The starting design is an antibody Fv modelled against ribosomal protein S14 from Burkholderiaceae, or possibly one domain of it. Its heavy chain sits along a target strand and the neighbouring loops, while the light chain makes no notable contact. Every structure and binding verdict here comes from computation rather than experiment.

Target: MKPPHSLPVLDPVDVHVEILERSETLLVVRWVEPGRCHYGEQRWRRRFAQRTGTCALSRQVIHRGDEVFRPAERPAPANAGAMISAAEVLGHSDGK

Starting design: VH: EVQLVESGGGLVQPGGSLRLSCAASGFSINTFIMHWVRQAPGKGLEWVASIDPFNGRTSYADSVKGRFTISADTSKNTAYLQMNSLRAEDTAVYYCARSRIILSGRGRGTGPFDYWGQGTLVTVSS VL: DIQMTQSPSSLSASVGDRVTITCRASQSISNDLAWYQQKPGKAPKLLIYSASSLASGVPSRFSGSRSGTDFTLTISSLQPEDFATYYCQQYYSSPITFGQGTKVEIK

Numbering is sequential along each chain, not by an antibody scheme, and all edits are in the heavy chain.

In CDR-H3, heavy Ile101 and Leu103 pair backbone to backbone with target Ile19 and Val17. CDR-H1 and CDR-H2 surround target Arg22: heavy Asn30 and Thr31 hydrogen-bond to it, Asp52 forms a salt bridge with it, and Phe54 rests against it. Heavy Arg108 also lies close, setting like charge against like. This design is the first baseline.

Arg57→Leu with Gly105→Ile may leave the binder about as potent as the baseline, by prediction. Heavy Leu57 rests on target Gly91, where the arginine only grazed Ser93. Heavy Ile105, like the glycine, merely brushes the target. The added hydrophobic bulk seems to find little to bury, and the baseline stays.

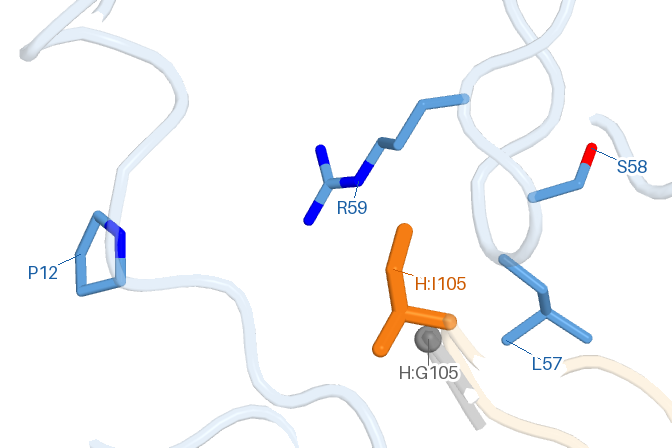
Heavy Gly105→Ile near target Leu57, Ser58 and Arg59, with old side chains gray, new ones orange and target residues blue. The close-ups each come from a single predicted structure, whose polar contacts are dashed; a bond that most other predictions lack is treated as absent in the text.

With Phe54→Asn and Ile101→Phe, predicted binding goes down sharply. The mutant cannot be placed reliably, so we can reason only from the old contacts. Heavy Phe54 covered target Arg22, Ser23, Glu24 and Leu90, a surface that a small amide probably cannot span. A ring at heavy 101 might also crowd target Ile19. Neither edit is kept.

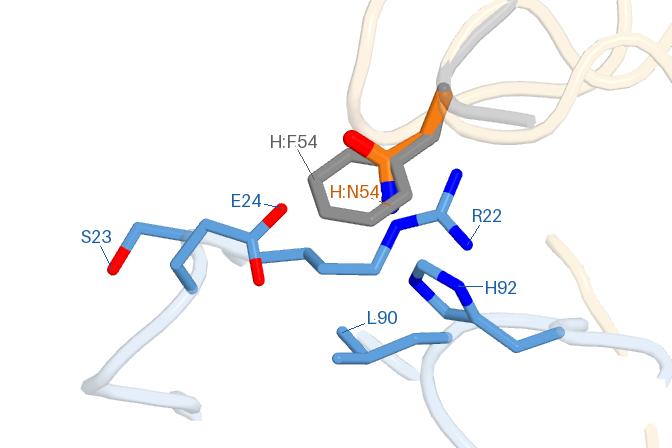
Heavy Phe54→Asn, laid onto the baseline pose, with target Arg22, Ser23, Glu24 and Leu90.

Per the model, Thr31→Asn with Arg108→Pro probably enhances recognition of the target. Heavy Asn31 keeps the threonine's contacts with target Glu21 and Arg22. Heavy Pro108 removes the positive charge near target Arg22 and settles against Leu57, Ser58 and Glu88. The pose shifts, and heavy Gly105 gains a backbone hydrogen bond to target Arg59. Relief of repulsion is a plausible cause, though the edits are not tested apart. This mutant becomes the baseline.

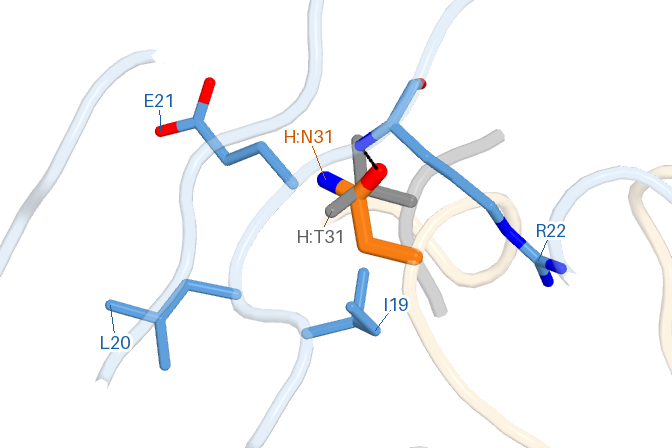
Heavy Thr31→Asn beside target Glu21 and Arg22.

When you put Phe32→Lys and Asp52→Val into the binder, expected affinity falls steeply. No dependable pose emerges. Heavy Asp52 was the salt-bridge partner of target Arg22, and heavy Phe32 skimmed that same residue. Removing an acid while adding a base probably makes the site inhospitable to arginine, and both edits are dropped.

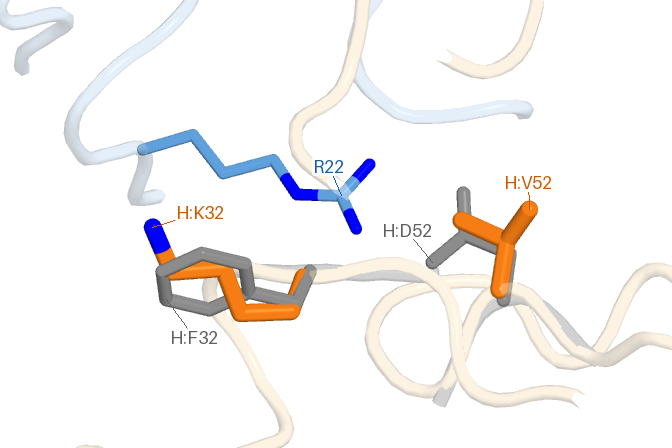
Heavy Phe32→Lys and Asp52→Val, laid onto the baseline pose, around target Arg22.

Asn30→Glu with Arg57→Tyr yields a binder predicted to grip much less firmly than the baseline. Heavy Glu30 preserves the backbone bond to target Arg22. Heavy Arg57, however, was hydrogen-bonded to the backbone of target Gly91, and the tyrosine makes no lasting contact. Heavy Ile101 also loses target Arg22, and heavy Gly105 loses target Arg59, so the disturbance appears to reach CDR-H3. The baseline stands.

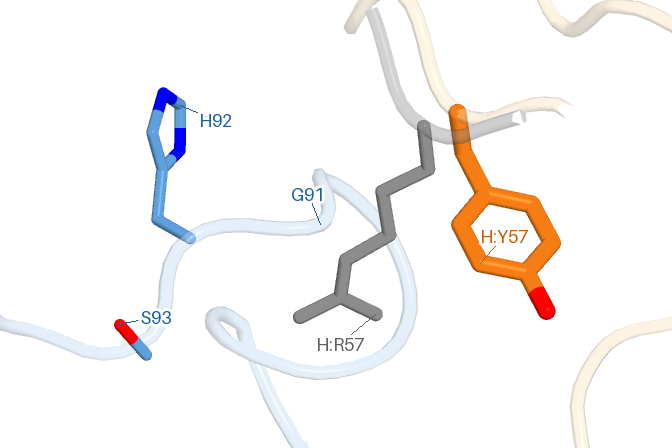
Heavy Arg57→Tyr near target Gly91, His92 and Ser93.

For Phe54→Tyr, Leu103→Ile and Pro108→Ser, modelled binding deteriorates greatly. The model finds no convincing placement. These edits disturb heavy Phe54 on target Leu90, heavy Leu103 on target Val17, and heavy Pro108 on target Leu57. Even modest substitutions may add up when each alters a packing site, but we cannot single one out. None is retained.

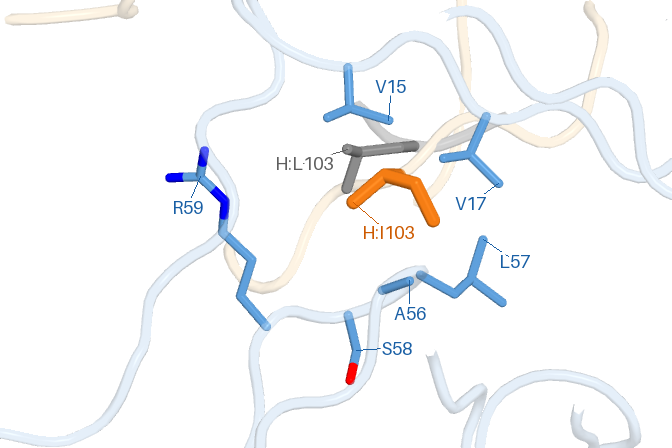
Heavy Leu103→Ile with target Val17, Leu57 and Arg59.

Ile101→Leu with Gly105→Ser may render the binder less potent, the computation suggests. Heavy Leu101 keeps the isoleucine's contacts with target Ile19 and Arg22, while heavy Ser105 bonds to target Leu57 instead of Arg59. The pose shifts, heavy Pro108 leaves target Leu57 and Ser58, and heavy Asn30 loses its bond to target Arg22. New packing elsewhere in CDR-H3 apparently does not compensate, so the baseline is unchanged.

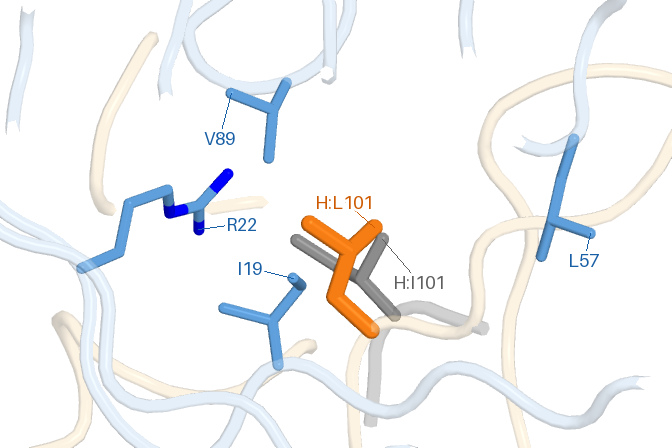
Heavy Ile101→Leu with target Ile19, Arg22 and Leu57.

With Phe32→Tyr and Leu103→Ser, computed binding goes up substantially. Heavy Tyr32, like the phenylalanine, only skims target Arg22. Heavy Ser103 keeps the backbone pairing with target Val17 and adds a side-chain hydrogen bond to that residue's backbone. Nearby, heavy Ile101 reaches target Leu57, heavy Ile102 reaches target His16, and heavy Ser104 pairs with the backbone of target Leu57. A small hydroxyl side chain plausibly lets the loop seat closer, although the tyrosine may contribute. Both edits enter the baseline.

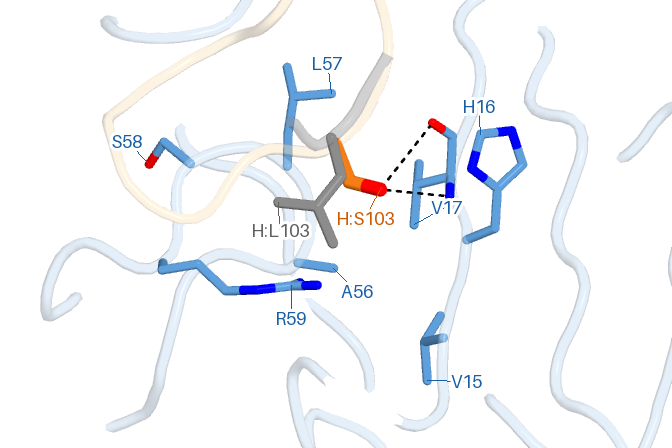
Heavy Leu103→Ser among target Val15, His16, Val17 and Leu57.

According to the model, Arg100→Lys with Ile101→Pro probably impairs recognition severely. Heavy Arg100 lay across target Glu18 and Leu20 and formed a salt bridge with the glutamate, whereas lysine retains only Leu20. Heavy Pro101 still pairs with target Ile19 but no longer reaches Arg22 or Leu57. Keeping the charge and the backbone pairing seems insufficient without side-chain reach. The mutant is set aside.

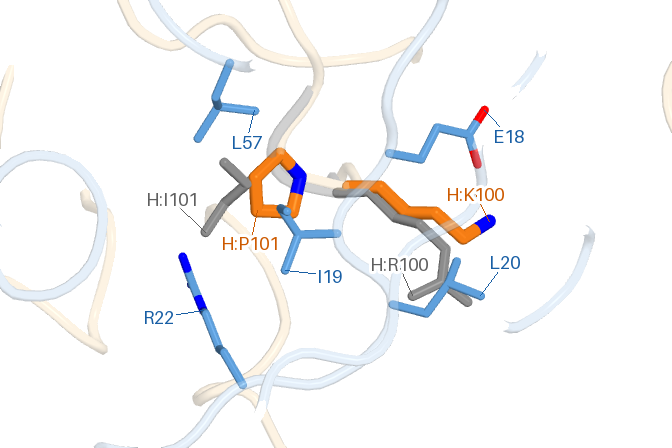
Heavy Arg100→Lys and Ile101→Pro with target Glu18, Ile19, Leu20, Arg22 and Leu57.

Introduce Ile101→Leu, Ser103→Gly and Gly105→Leu, and predicted affinity falls. Heavy Leu101 loses target Leu57. Heavy Gly103 keeps the backbone pairing with target Val17 but gives up the serine's hydroxyl bond and packing, and heavy Leu105 only grazes target Arg59. This suggests that smallness alone is not enough at heavy 103. We keep the baseline.

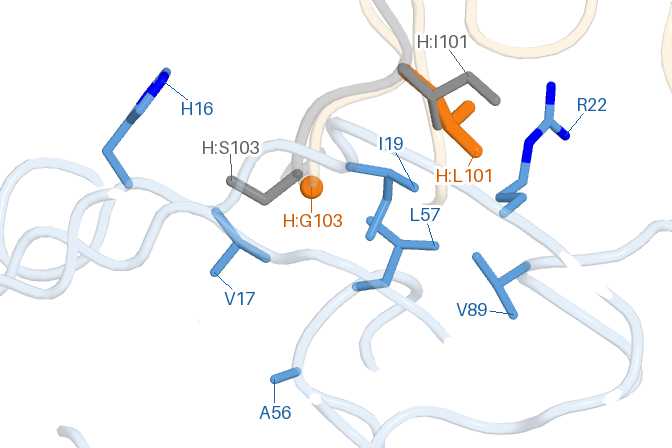
Heavy Ile101→Leu and Ser103→Gly with target Val17, Ile19, Arg22 and Leu57.

Phe54→Tyr, Asn55→Lys and Ser104→Glu give a binder expected to hold the target far less firmly. Each new side chain finds a hydrogen bond: heavy Tyr54 to target Glu24, heavy Lys55 to the backbone of target Glu88, and heavy Glu104 to target His16. However, heavy 55 and 104 give up their bonds to target Leu90 and Leu57, heavy Ser103 loses its side-chain hold on target Val17, and heavy Arg100 leaves target Leu20. The new bonds seem a poor exchange for that fit, and the edits are discarded.

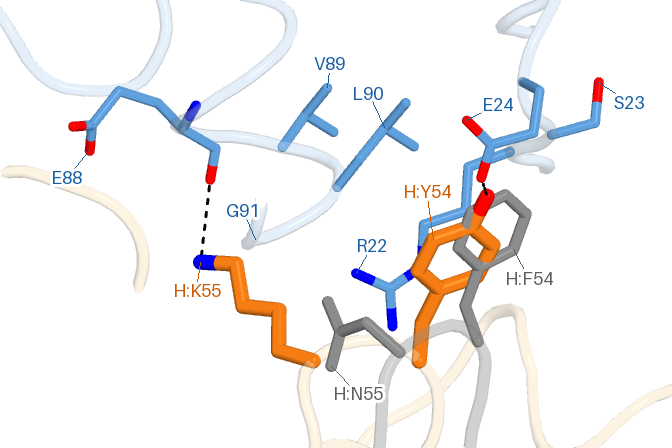
Heavy Phe54→Tyr and Asn55→Lys with target Arg22, Glu24, Glu88, Leu90 and Gly91.

For Ile102→Val, Gly105→Ile and Pro108→Lys, modelled binding improves over the baseline. Heavy Val102 still rests on target His16 and Glu18, and heavy Ile105 gains a backbone bond to target Arg59. Heavy Lys108 keeps the proline's contact with target Leu57 and Ser58 while adding bonds to the backbones of Leu57 and Glu88. These gains appear to outweigh backbone bonds lost at heavy Ser104 and Gly107. Notice that a positive charge is tolerated at heavy 108 when it lies away from target Arg22. All three edits carry forward into the baseline.

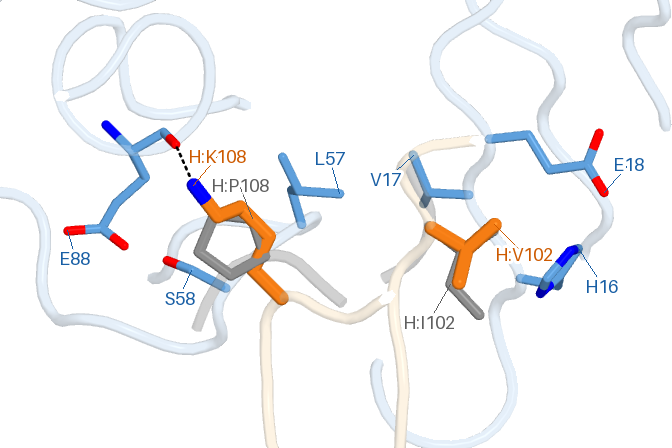
Heavy Pro108→Lys and Ile102→Val with target His16, Glu18, Leu57, Ser58 and Glu88.

Val102→Ile, Ser103→Leu and Ser104→Thr may make the binder much less potent, as modelled. Heavy Ile102 loses target His16. Heavy Leu103 touches target Ile19 but cannot make the serine's side-chain bonds, which now reach both Val15 and Val17. Heavy Thr104 and Ile105 lose their bonds to target Arg59, and heavy Lys108 ends up near target Arg22. The extra bulk probably unseats the loop. The baseline stays.

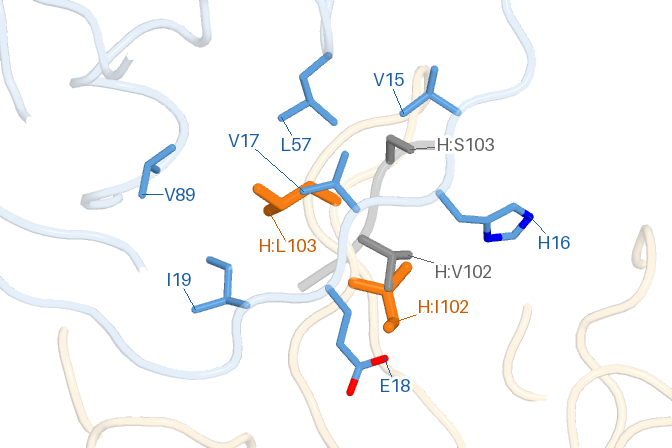
Heavy Ser103→Leu and Val102→Ile along target Val15, His16, Val17, Glu18 and Ile19.

With Asn30→Leu, Ser103→Thr and Ser104→Tyr, predicted binding goes down a long way. Heavy Leu30 and Tyr104 keep their backbone bonds to target Arg22 and Arg59, respectively. The hydroxyl of heavy Thr103, though, bonds to target Ala56 and Leu57 instead of Val15 and Val17, and heavy Ile105 loses target Arg59. These changes do not fully explain so large a drop. Nothing is carried forward.

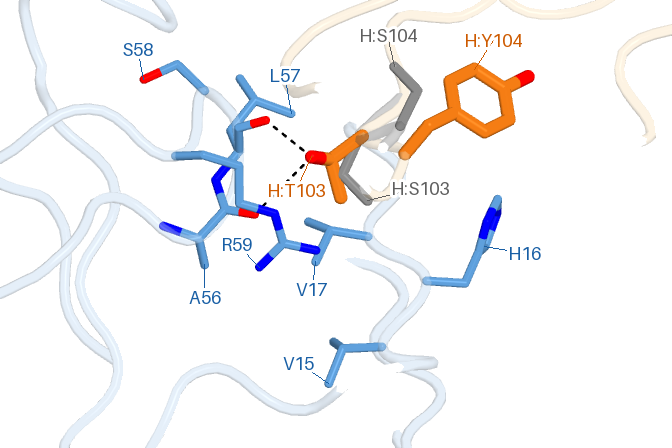
Heavy Ser103→Thr and Ser104→Tyr with target Val15, Val17, Ala56, Leu57 and Arg59.

Per the model, Asn30→Asp, Arg57→Lys and Ser103→Thr probably impair recognition. Heavy Asp30 keeps the backbone bond to target Arg22, while heavy Lys57 gives up the arginine's contact with target His92. Heavy Thr103 again turns its hydroxyl toward target Ala56 and Leu57, and heavy Ile105 again loses target Arg59. The recurrence suggests that threonine's extra methyl group changes how the loop sits. The baseline is retained.

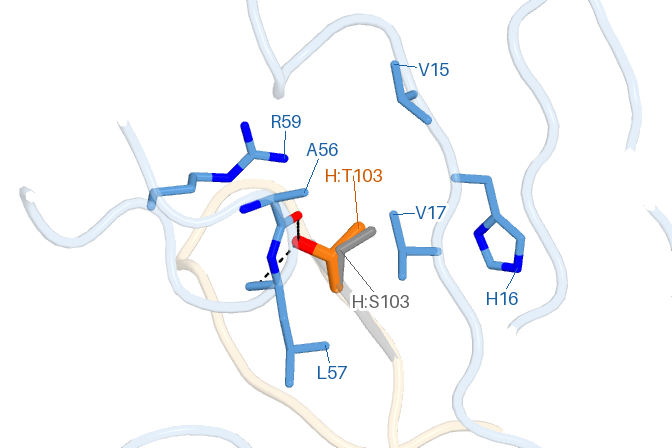
Heavy Ser103→Thr with target Val15, His16, Val17, Ala56 and Leu57.

When you put in Asn30→Thr, Asn55→Asp and Arg57→Glu, expected affinity falls. Heavy Thr30 preserves the backbone bond to target Arg22. Heavy Asp55 still touches target Gly91 but loses the bond to the backbone of Leu90, probably because a carboxylate cannot donate to a carbonyl as an amide can. Heavy Glu57 drifts off target His92. These edits are not adopted.

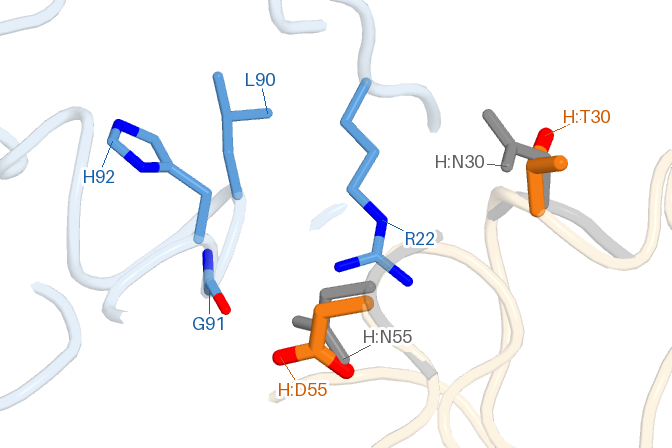
Heavy Asn55→Asp and Asn30→Thr with target Arg22, Leu90, Gly91 and His92.

The best design overall carries heavy Thr31→Asn, Phe32→Tyr, Ile102→Val, Leu103→Ser, Gly105→Ile and Arg108→Lys, the last by way of proline. It is predicted to bind far better than the start, with a confidently modelled interface.

Final design: VH: EVQLVESGGGLVQPGGSLRLSCAASGFSINNYIMHWVRQAPGKGLEWVASIDPFNGRTSYADSVKGRFTISADTSKNTAYLQMNSLRAEDTAVYYCARSRIVSSIRGKGTGPFDYWGQGTLVTVSS VL: DIQMTQSPSSLSASVGDRVTITCRASQSISNDLAWYQQKPGKAPKLLIYSASSLASGVPSRFSGSRSGTDFTLTISSLQPEDFATYYCQQYYSSPITFGQGTKVEIK

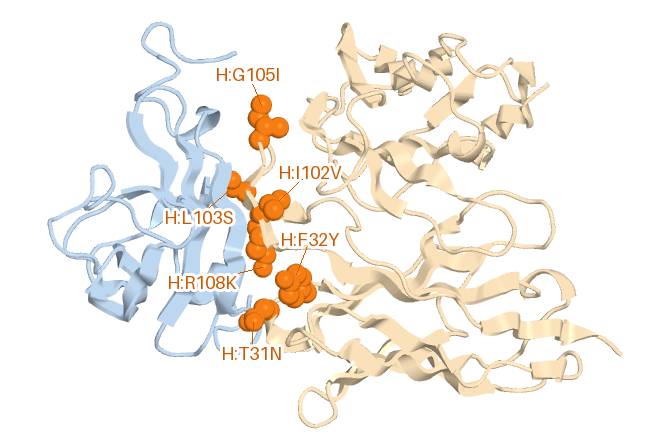
The whole final complex, with the target pale blue, the binder pale orange and side chains that differ from the start as orange spheres.

What does this target want from a binder? The predictions favor a CDR-H3 paired with the target strand at Val17 and Ile19, though most edits come in groups, so individual preferences remain inferences. They favor arginine at heavy 100 across target Glu18 and Leu20, isoleucine at heavy 101 reaching target Ile19, Arg22 and Leu57, and a branched hydrophobe such as valine at heavy 102. At heavy 103 they favor serine, whose small hydroxyl side chain bonds to the backbone of target Val15 and Val17. Serine at heavy 104 and lysine at heavy 108 suit the surface around target Leu57, Arg59 and Glu88.

Around target Arg22 and Leu90, the predictions favor the acid of heavy Asp52, the nonpolar ring of heavy Phe54 and the amide donor of heavy Asn55, with heavy Arg57 reaching target His92. They disfavor positive charge close to target Arg22, acids at heavy 55 and 57, extra bulk at heavy 103 and 104, and new hydrogen bonds that come at the expense of the loop's fit along the strand.